The target is holo-[acyl-carrier-protein] synthase from Pseudobutyrivibrio.

Target sequence: MRGVLGVGIDLVSISEIKDLDERTKGAFVKQTYSEIEKEDAKSASNYYEFLAGRFAVKEAVYKAICGSFTDINFDFRRVETKRMSNGAPKFIQNEQLLKILKTIGATDVKISISNQGDLAIAIAELIS

Starting minibinder sequence: LSRAEQLRLVDRLQARFDRIMRELYAIADPAERRAAAERRPKAQQEAAIDVFEQLTDEELKARAFWIYLNARLKIKEIGNQ

Predicted complex (target, then binder):
């Protein structure tokens, strides 16, 4: 039986992402995004808009799982998506995320991203 | 800074955010709690950046950043209630 086990939604300011990148001299981006995400951002028409959208995905997924990330070694880079040829984001699976999903009974994560003005929004659904 | 000194900076950052969360949840009125949470983001960002600038150990940088991101999200959730 398939259903929705959890939903997360998050709004992110594009200018805040830019400020964090500049003020941390690149450390925010280095610590938060995977190499795939950084590569996709460089090829996107708006670098910080892209980064903000992917950050919103990371936070939406966290919220959908009920904020249970207590592992000191947790790495936002492991909640990663790549840009498909049609422009849509696709979730990249990895061992850490698969373990978490299995523990809560989820078999998939569905995501959607939208942007307007200075805002990026993402929704994440955990599917059983 | 030595690794031990850097670890103490990271521990103090964690303690700062733990205290902020205790202070926010000590406010009984939800509207007052939300207003208090909405006033915190800039000061928290500045405190975290101050720590980040003093760290050279990559493991400790990652820990400090996780502390900041986790606190940011939790405070943002209070502001959205």
């Amino acid at each position: 039986m398939r259903g929705v086990l959890g939903v997360g939604i998050d709004l992110v300011s594009i200018s805040e992402i830019k400020d964090l990148d500049e003020r941390t001299k690149g450390a925010f981006v280095k610590q938060t995004y995977s190499e795939i995400e950084k590569e996709d951002a460089k090829s996107a028409s708006n670098y910080y808009e892209f980064l903000a959208g992917r950050f919103a995905v990371k936070e939406a997924v966290y919220k959908a799982i009920c904020g249970s990330f207590t592992d000191i070694n947790f790495d936002f880079r492991r909640v990663e998506t790549k840009r498909m040829s049609n422009g849509a984001p696709k979730f990249i699976q990895n061992e850490q995320l698969l373990k978490i999903l299995k523990t809560i009974g989820a078999t998939d994560v569905k995501i959607s991203i939208s942007n307007q003005g200075d805002l990026a929004i993402a929704i994440a659904e955990l599917i059983s | 800074l030595s690794r031990a000194e850097q670890l103490r900076l990271v521990d103090r950052l964690q303690a700062r955010f733990d205290r902020i969360m205790r202070e926010l949840y000590a406010i009984a009125d939800p509207a007052e709690r939300r207003a208090a949470a909405e006033r915190r983001p800039k000061a928290q960002q500045e405190a975290a950046i101050d720590v980040f600038e003093q760290l050279t150990d990559e493991e400790l940088k990652a820990r400090a950043f996780w502390i900041y991101l986790n606190a940011r999200l939790k405070i943002k959730e209070i502001g959205n209630q």

All structures and binding effects here are model predictions, and experiments might show otherwise.

## Design 1: Y68V

Y68V replaced a tyrosine in the binder's third helix that only grazed target L20. The design was far inferior by the score to the starting sequence, which remained the baseline. No reliable pose emerged. The ring may matter more than its slight contact suggested, and valine is a poor helix former.

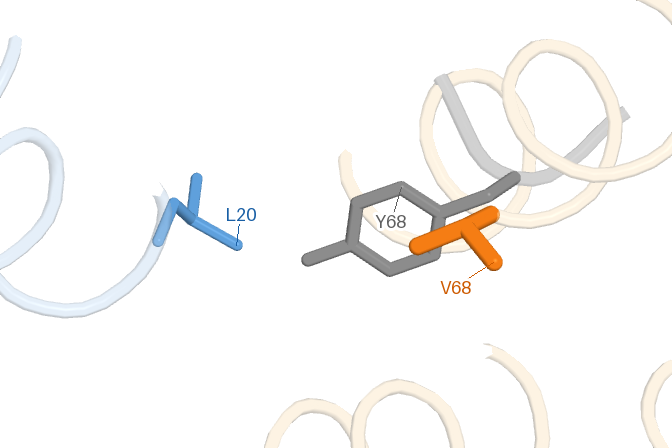
Y68V near target L20, with the old side chain gray, the new one orange and target residues blue. These views use one predicted model apiece and draw its polar contacts as dashes; the text follows the consensus of the predictions, so the two can differ.

## Design 2: Y68Q

Y68Q exchanged the same tyrosine, at the edge of target L20, for glutamine. This was predicted to weaken binding and was dropped. The binder again could not be placed with confidence. Since glutamine suits helices, loss of the aromatic ring seems the likelier shared cause.

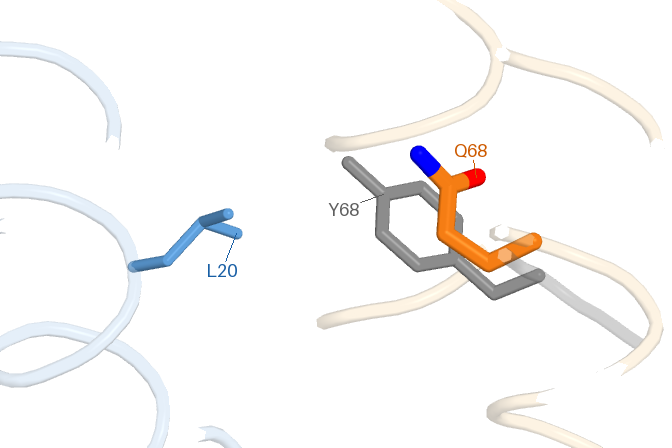
Y68Q beside target L20.

## Design 3: R63L

R63L put leucine in place of a third-helix arginine with no lasting target contact. The design was expected to be a much weaker binder, and the arginine stayed. Its pose was too uncertain for contacts to explain why.

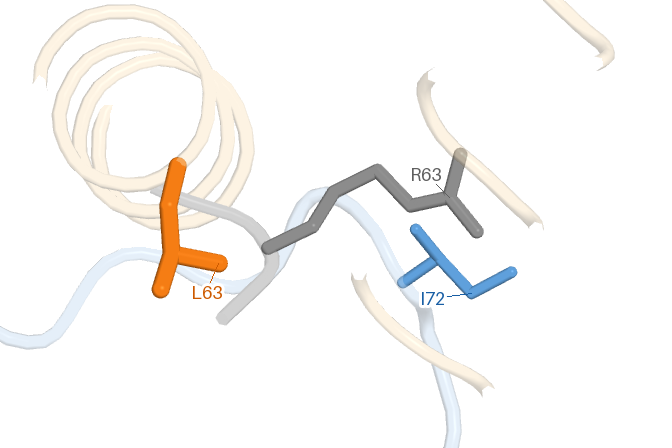
R63L overlaid on the baseline's pose, with target I72.

## Design 4: K74R

K74R swapped one positive side chain for another in the third helix, where the lysine had no consistent target partner. Predicted binding was essentially unchanged, and the baseline stood. Arginine found no partner either, which probably explains the tolerance.

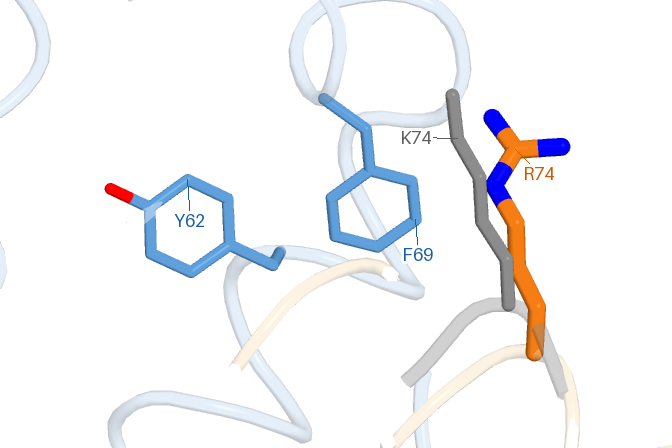
K74R with target Y62 and F69.

## Design 5: F65I

F65I placed isoleucine in the third helix, where phenylalanine had rested against target F28 and Q31. The modelled interaction got stronger, and this design became the baseline.

Isoleucine kept both partners and added target T24 and A27. Binder F52, A62 and L69 also gained contacts in that patch, although hydrogen bonds to target Y62 and the L11 backbone were lost. A smaller hydrophobic side chain may have let the helices fit together more closely.

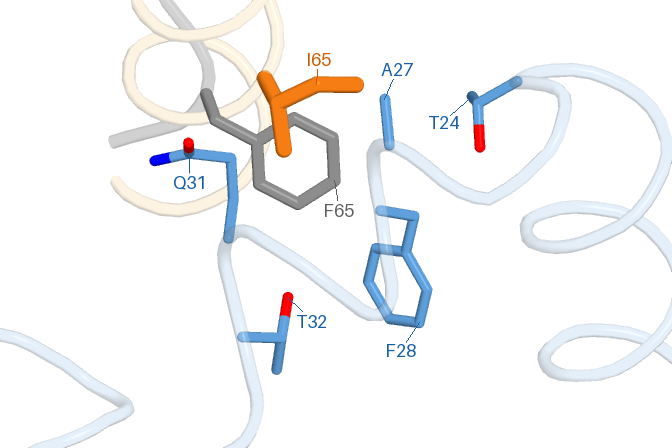
F65I among target T24, A27, F28, Q31 and T32.

## Design 6: L73Q

L73Q introduced an amide at a third-helix leucine that lay against target E59, Y62 and F76. The change was predicted to destabilize the complex greatly and was discarded. Glutamine retained only Y62, the binder shifted, and its I65 lost target T24 and A27. This partly aromatic surface probably needs a nonpolar partner.

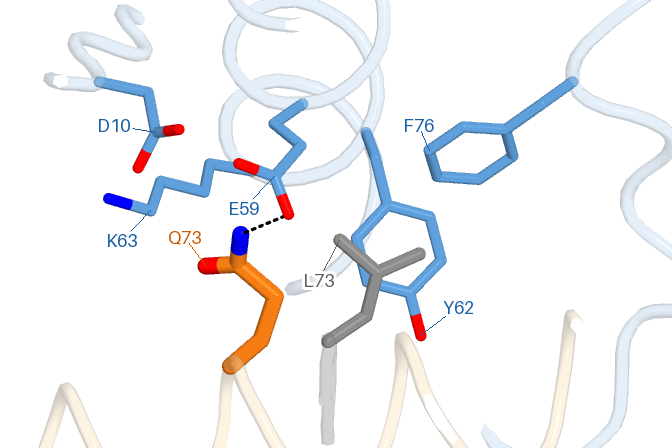
L73Q with target D10, E59, Y62, K63 and F76.

## Design 7: L73W

L73W replaced the same leucine, next to target E59, Y62 and F76, with tryptophan. The design was inferior by the score, so leucine stayed. Tryptophan touched both aromatic residues but not E59, and binder A62, I65 and L69 each lost packing, while new salt bridges formed to target R23. The large ring may have kept the third helix from seating fully.

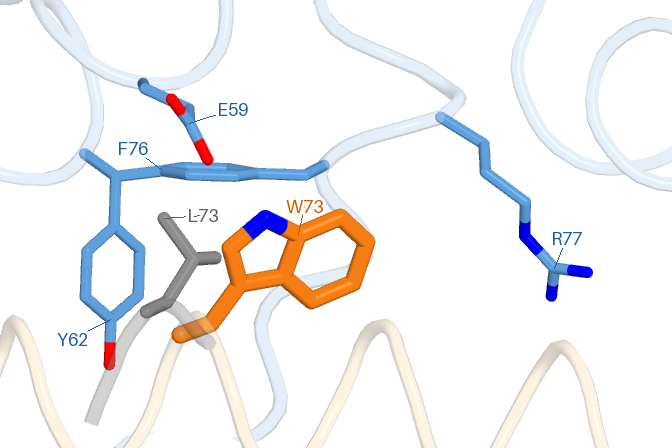
L73W with target E59, Y62, F76 and R77.

## Design 8: E46D

E46D shortened a second-helix glutamate that formed a salt bridge with target R23. The modelled interaction stayed about as strong, and the change was not adopted. Aspartate preserved the bridge, suggesting that either length of acidic side chain can serve.

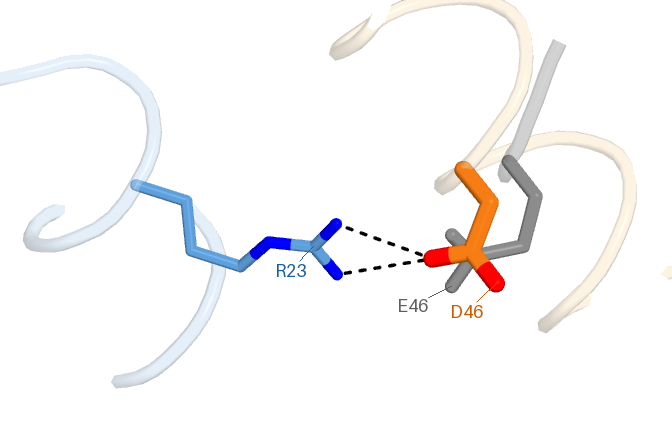
E46D beside target R23.

## Design 9: F52V

F52V substituted valine for a second-helix phenylalanine that contacted target T24 and A27. It was predicted to strengthen binding and joined F65I in the baseline. Valine touched only T24, but binder I49 now reached target L20, and binder D50 paired with target R23. Some third-helix packing was lost, yet removing bulk plausibly let the second helix settle better.

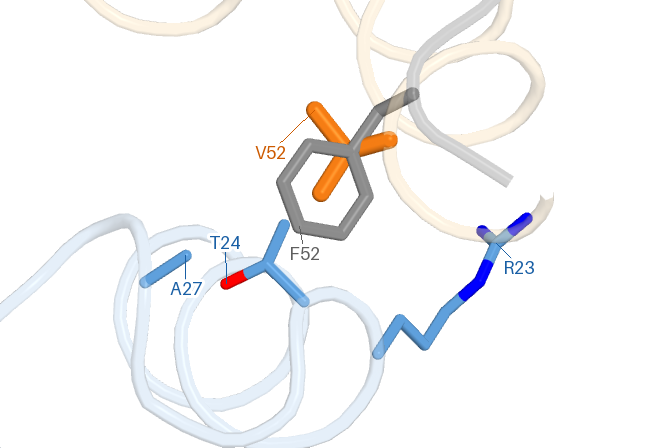
F52V near target R23, T24 and A27.

## Design 10: Y68E

Y68E put a negative charge at the third-helix tyrosine, which in this baseline leaned on target L20. The modelled interaction got weaker, and tyrosine was retained. Glutamate made no persistent contact, and binder D50 and E53 lost their salt bridges to target R23, though others of the binder's residues engaged target E16. As with valine and glutamine, the missing ring was the likely problem.

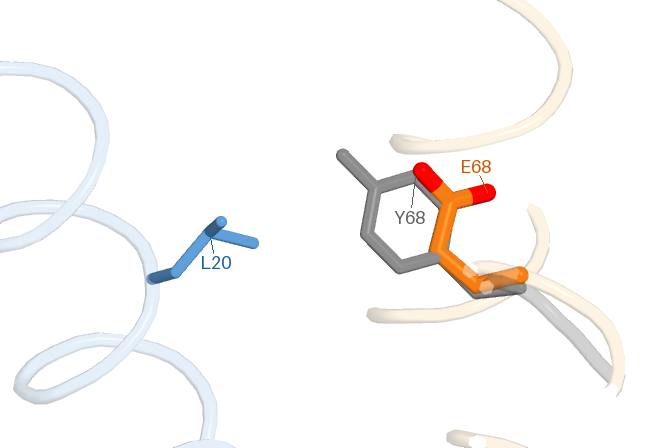
Y68E beside target L20.

## Design 11: R72H

R72H altered a third-helix arginine that lay against target F55 and E59 and formed a salt bridge with the latter. The change was predicted to weaken binding sharply and was rejected. Histidine still touched F55 but offered E59 only a hydrogen bond. Shorter and mostly neutral, it probably could not complement this acidic site as arginine did.

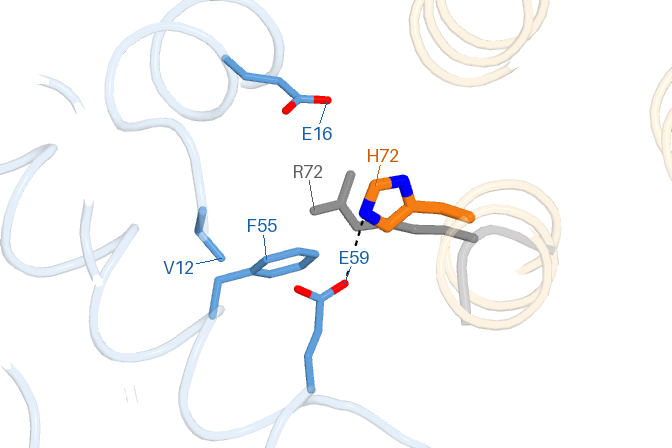
R72H among target V12, E16, F55 and E59.

## Design 12: W66D

W66D exchanged a third-helix tryptophan, then resting on target N73, for aspartate. The design was expected to be a stronger binder and became the baseline.

Aspartate lay against target Q31 and hydrogen-bonded to it. Binder A62 regained Q31, binder L69 reached target T32, and binder N70 bonded to the backbone of target F74. A small polar group facing the Q31 amide apparently suited this site, even though binder D50 and E53 gave up their bridges to target R23.

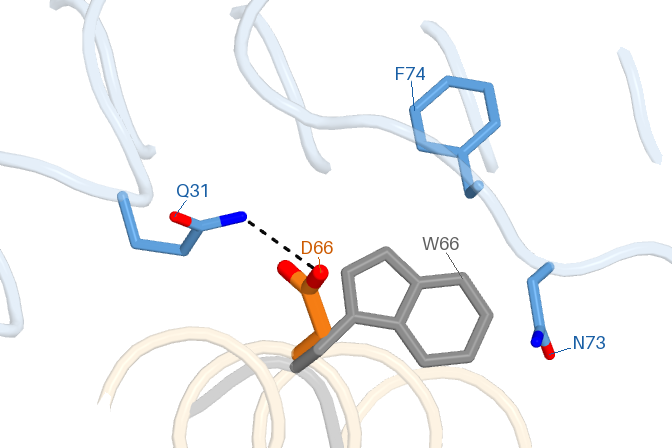
W66D with target Q31, N73 and F74.

## Design 13: A62G

A62G removed the methyl group with which this third-helix alanine met target Q31. The modelled interaction got much weaker, so alanine stayed. Glycine scarcely reached Q31, the binder moved, and the contacts of its L69 with target T32 and its N70 with target F74 disappeared. Lost packing and a more flexible helix could both have contributed.

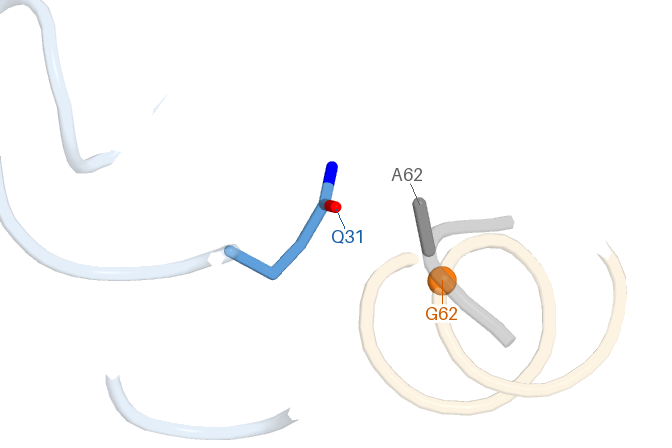
A62G beside target Q31.

## Design 14: P41L

P41L replaced a second-helix proline that made no sustained contact with the target. The design was superior by the score and was carried forward as the baseline. Leucine did not engage the target either, and a few contacts elsewhere vanished, so the interface did not explain the gain. Because proline disrupts helical hydrogen bonding, leucine may have steadied the binder itself.

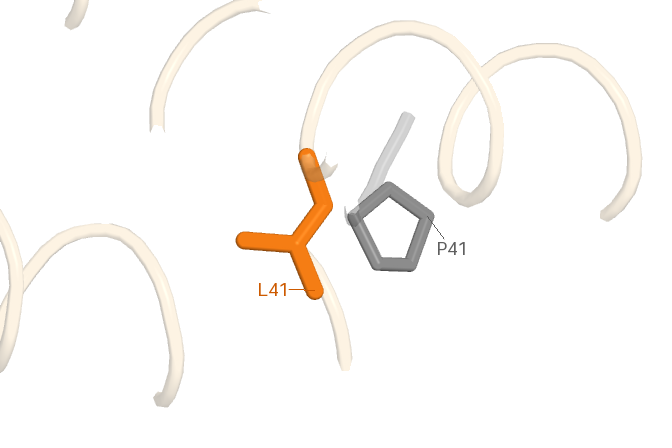
P41L, with no target residue near enough to be drawn.

## Design 15: A62S

A62S added a hydroxyl to the third-helix alanine that touched target Q31. The design was about level with the baseline by the score and did not replace it. Serine hydrogen-bonded to Q31, and binder E77 reached target C66. Together with the glycine result, this suggests that a small side chain is needed here, whether polar or not.

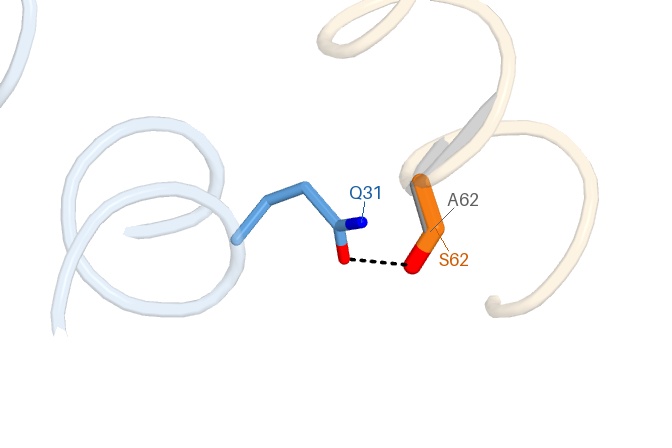
A62S beside target Q31.

## Design 16: V52A

V52A trimmed the second-helix valine that sat against target T24. This was predicted to destabilize the complex, and valine was kept. Alanine lost hold of T24, and binder K76 lost its salt bridge to target E59, although bridges to target R23 returned. With phenylalanine seemingly too large and alanine too small, an intermediate size appears to fit.

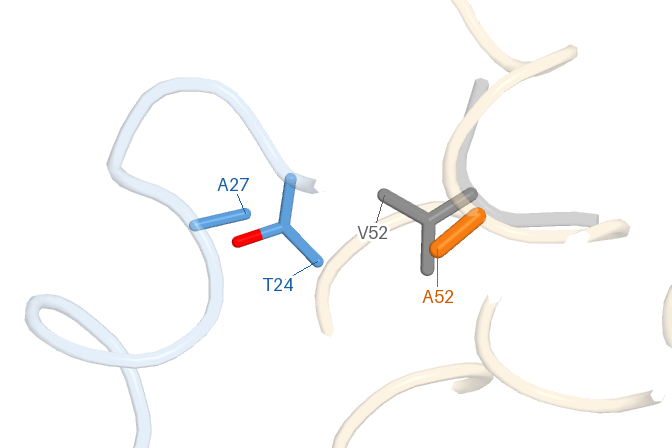
V52A near target T24 and A27.

## Design 17: I65Y

I65Y put tyrosine in the third helix, where isoleucine contacted target A27, F28 and Q31. The design was expected to be a far weaker binder and was set aside.

Tyrosine kept those partners, added target T24 and hydrogen-bonded to the F28 backbone. However, binder Q45, V52 and E58 lost their contacts with target L20, T24 and K30, respectively. Like phenylalanine, tyrosine may have been too bulky for its neighbours to pack well.

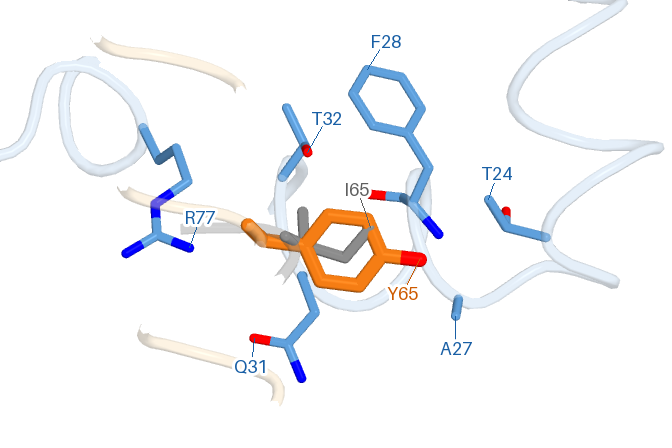
I65Y among target T24, A27, F28, Q31, T32 and R77.

## The resulting binder

Design 14 ranked highest overall. It carried P41L, F52V, F65I and W66D, was far superior to the start by the score, and had a confidently predicted interface.

Final sequence: LSRAEQLRLVDRLQARFDRIMRELYAIADPAERRAAAERRLKAQQEAAIDVVEQLTDEELKARAIDIYLNARLKIKEIGNQ

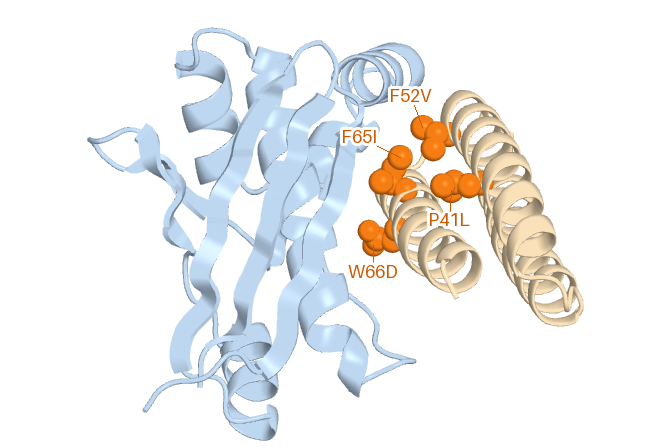
The whole complex, with the target pale blue, the binder pale orange and the side chains changed from the start as orange spheres.

## What the predictions favor

The binder's third helix carried most of the modelled interface. The predictions favor medium-sized aliphatic side chains there: I65 against target A27, F28 and Q31, and L73 against target E59, Y62, F74 and F76. Binder L69, never varied, lay between them on target T32, F55 and F76. They also favor aromatic Y68 beside target L20, alanine or serine at 62 and aspartate at 66 facing target Q31, and a long, positive R72 toward target E16 and E59. Binder K76 and E58, also untested, added salt bridges, the first to target D10 and E59 and the second to target K30.

On the second helix, the predictions favor valine at 52 against target T24 and leucine over proline at 41, and accept either acid at 46 opposite target R23. Across the binder, they argue against aromatic bulk at 52, 65, 66 and 73, glutamine at 73, histidine at 72, glycine at 62 and alanine at 52. They also warn against replacing Y68 or R63 merely because these residues make little or no contact with the target.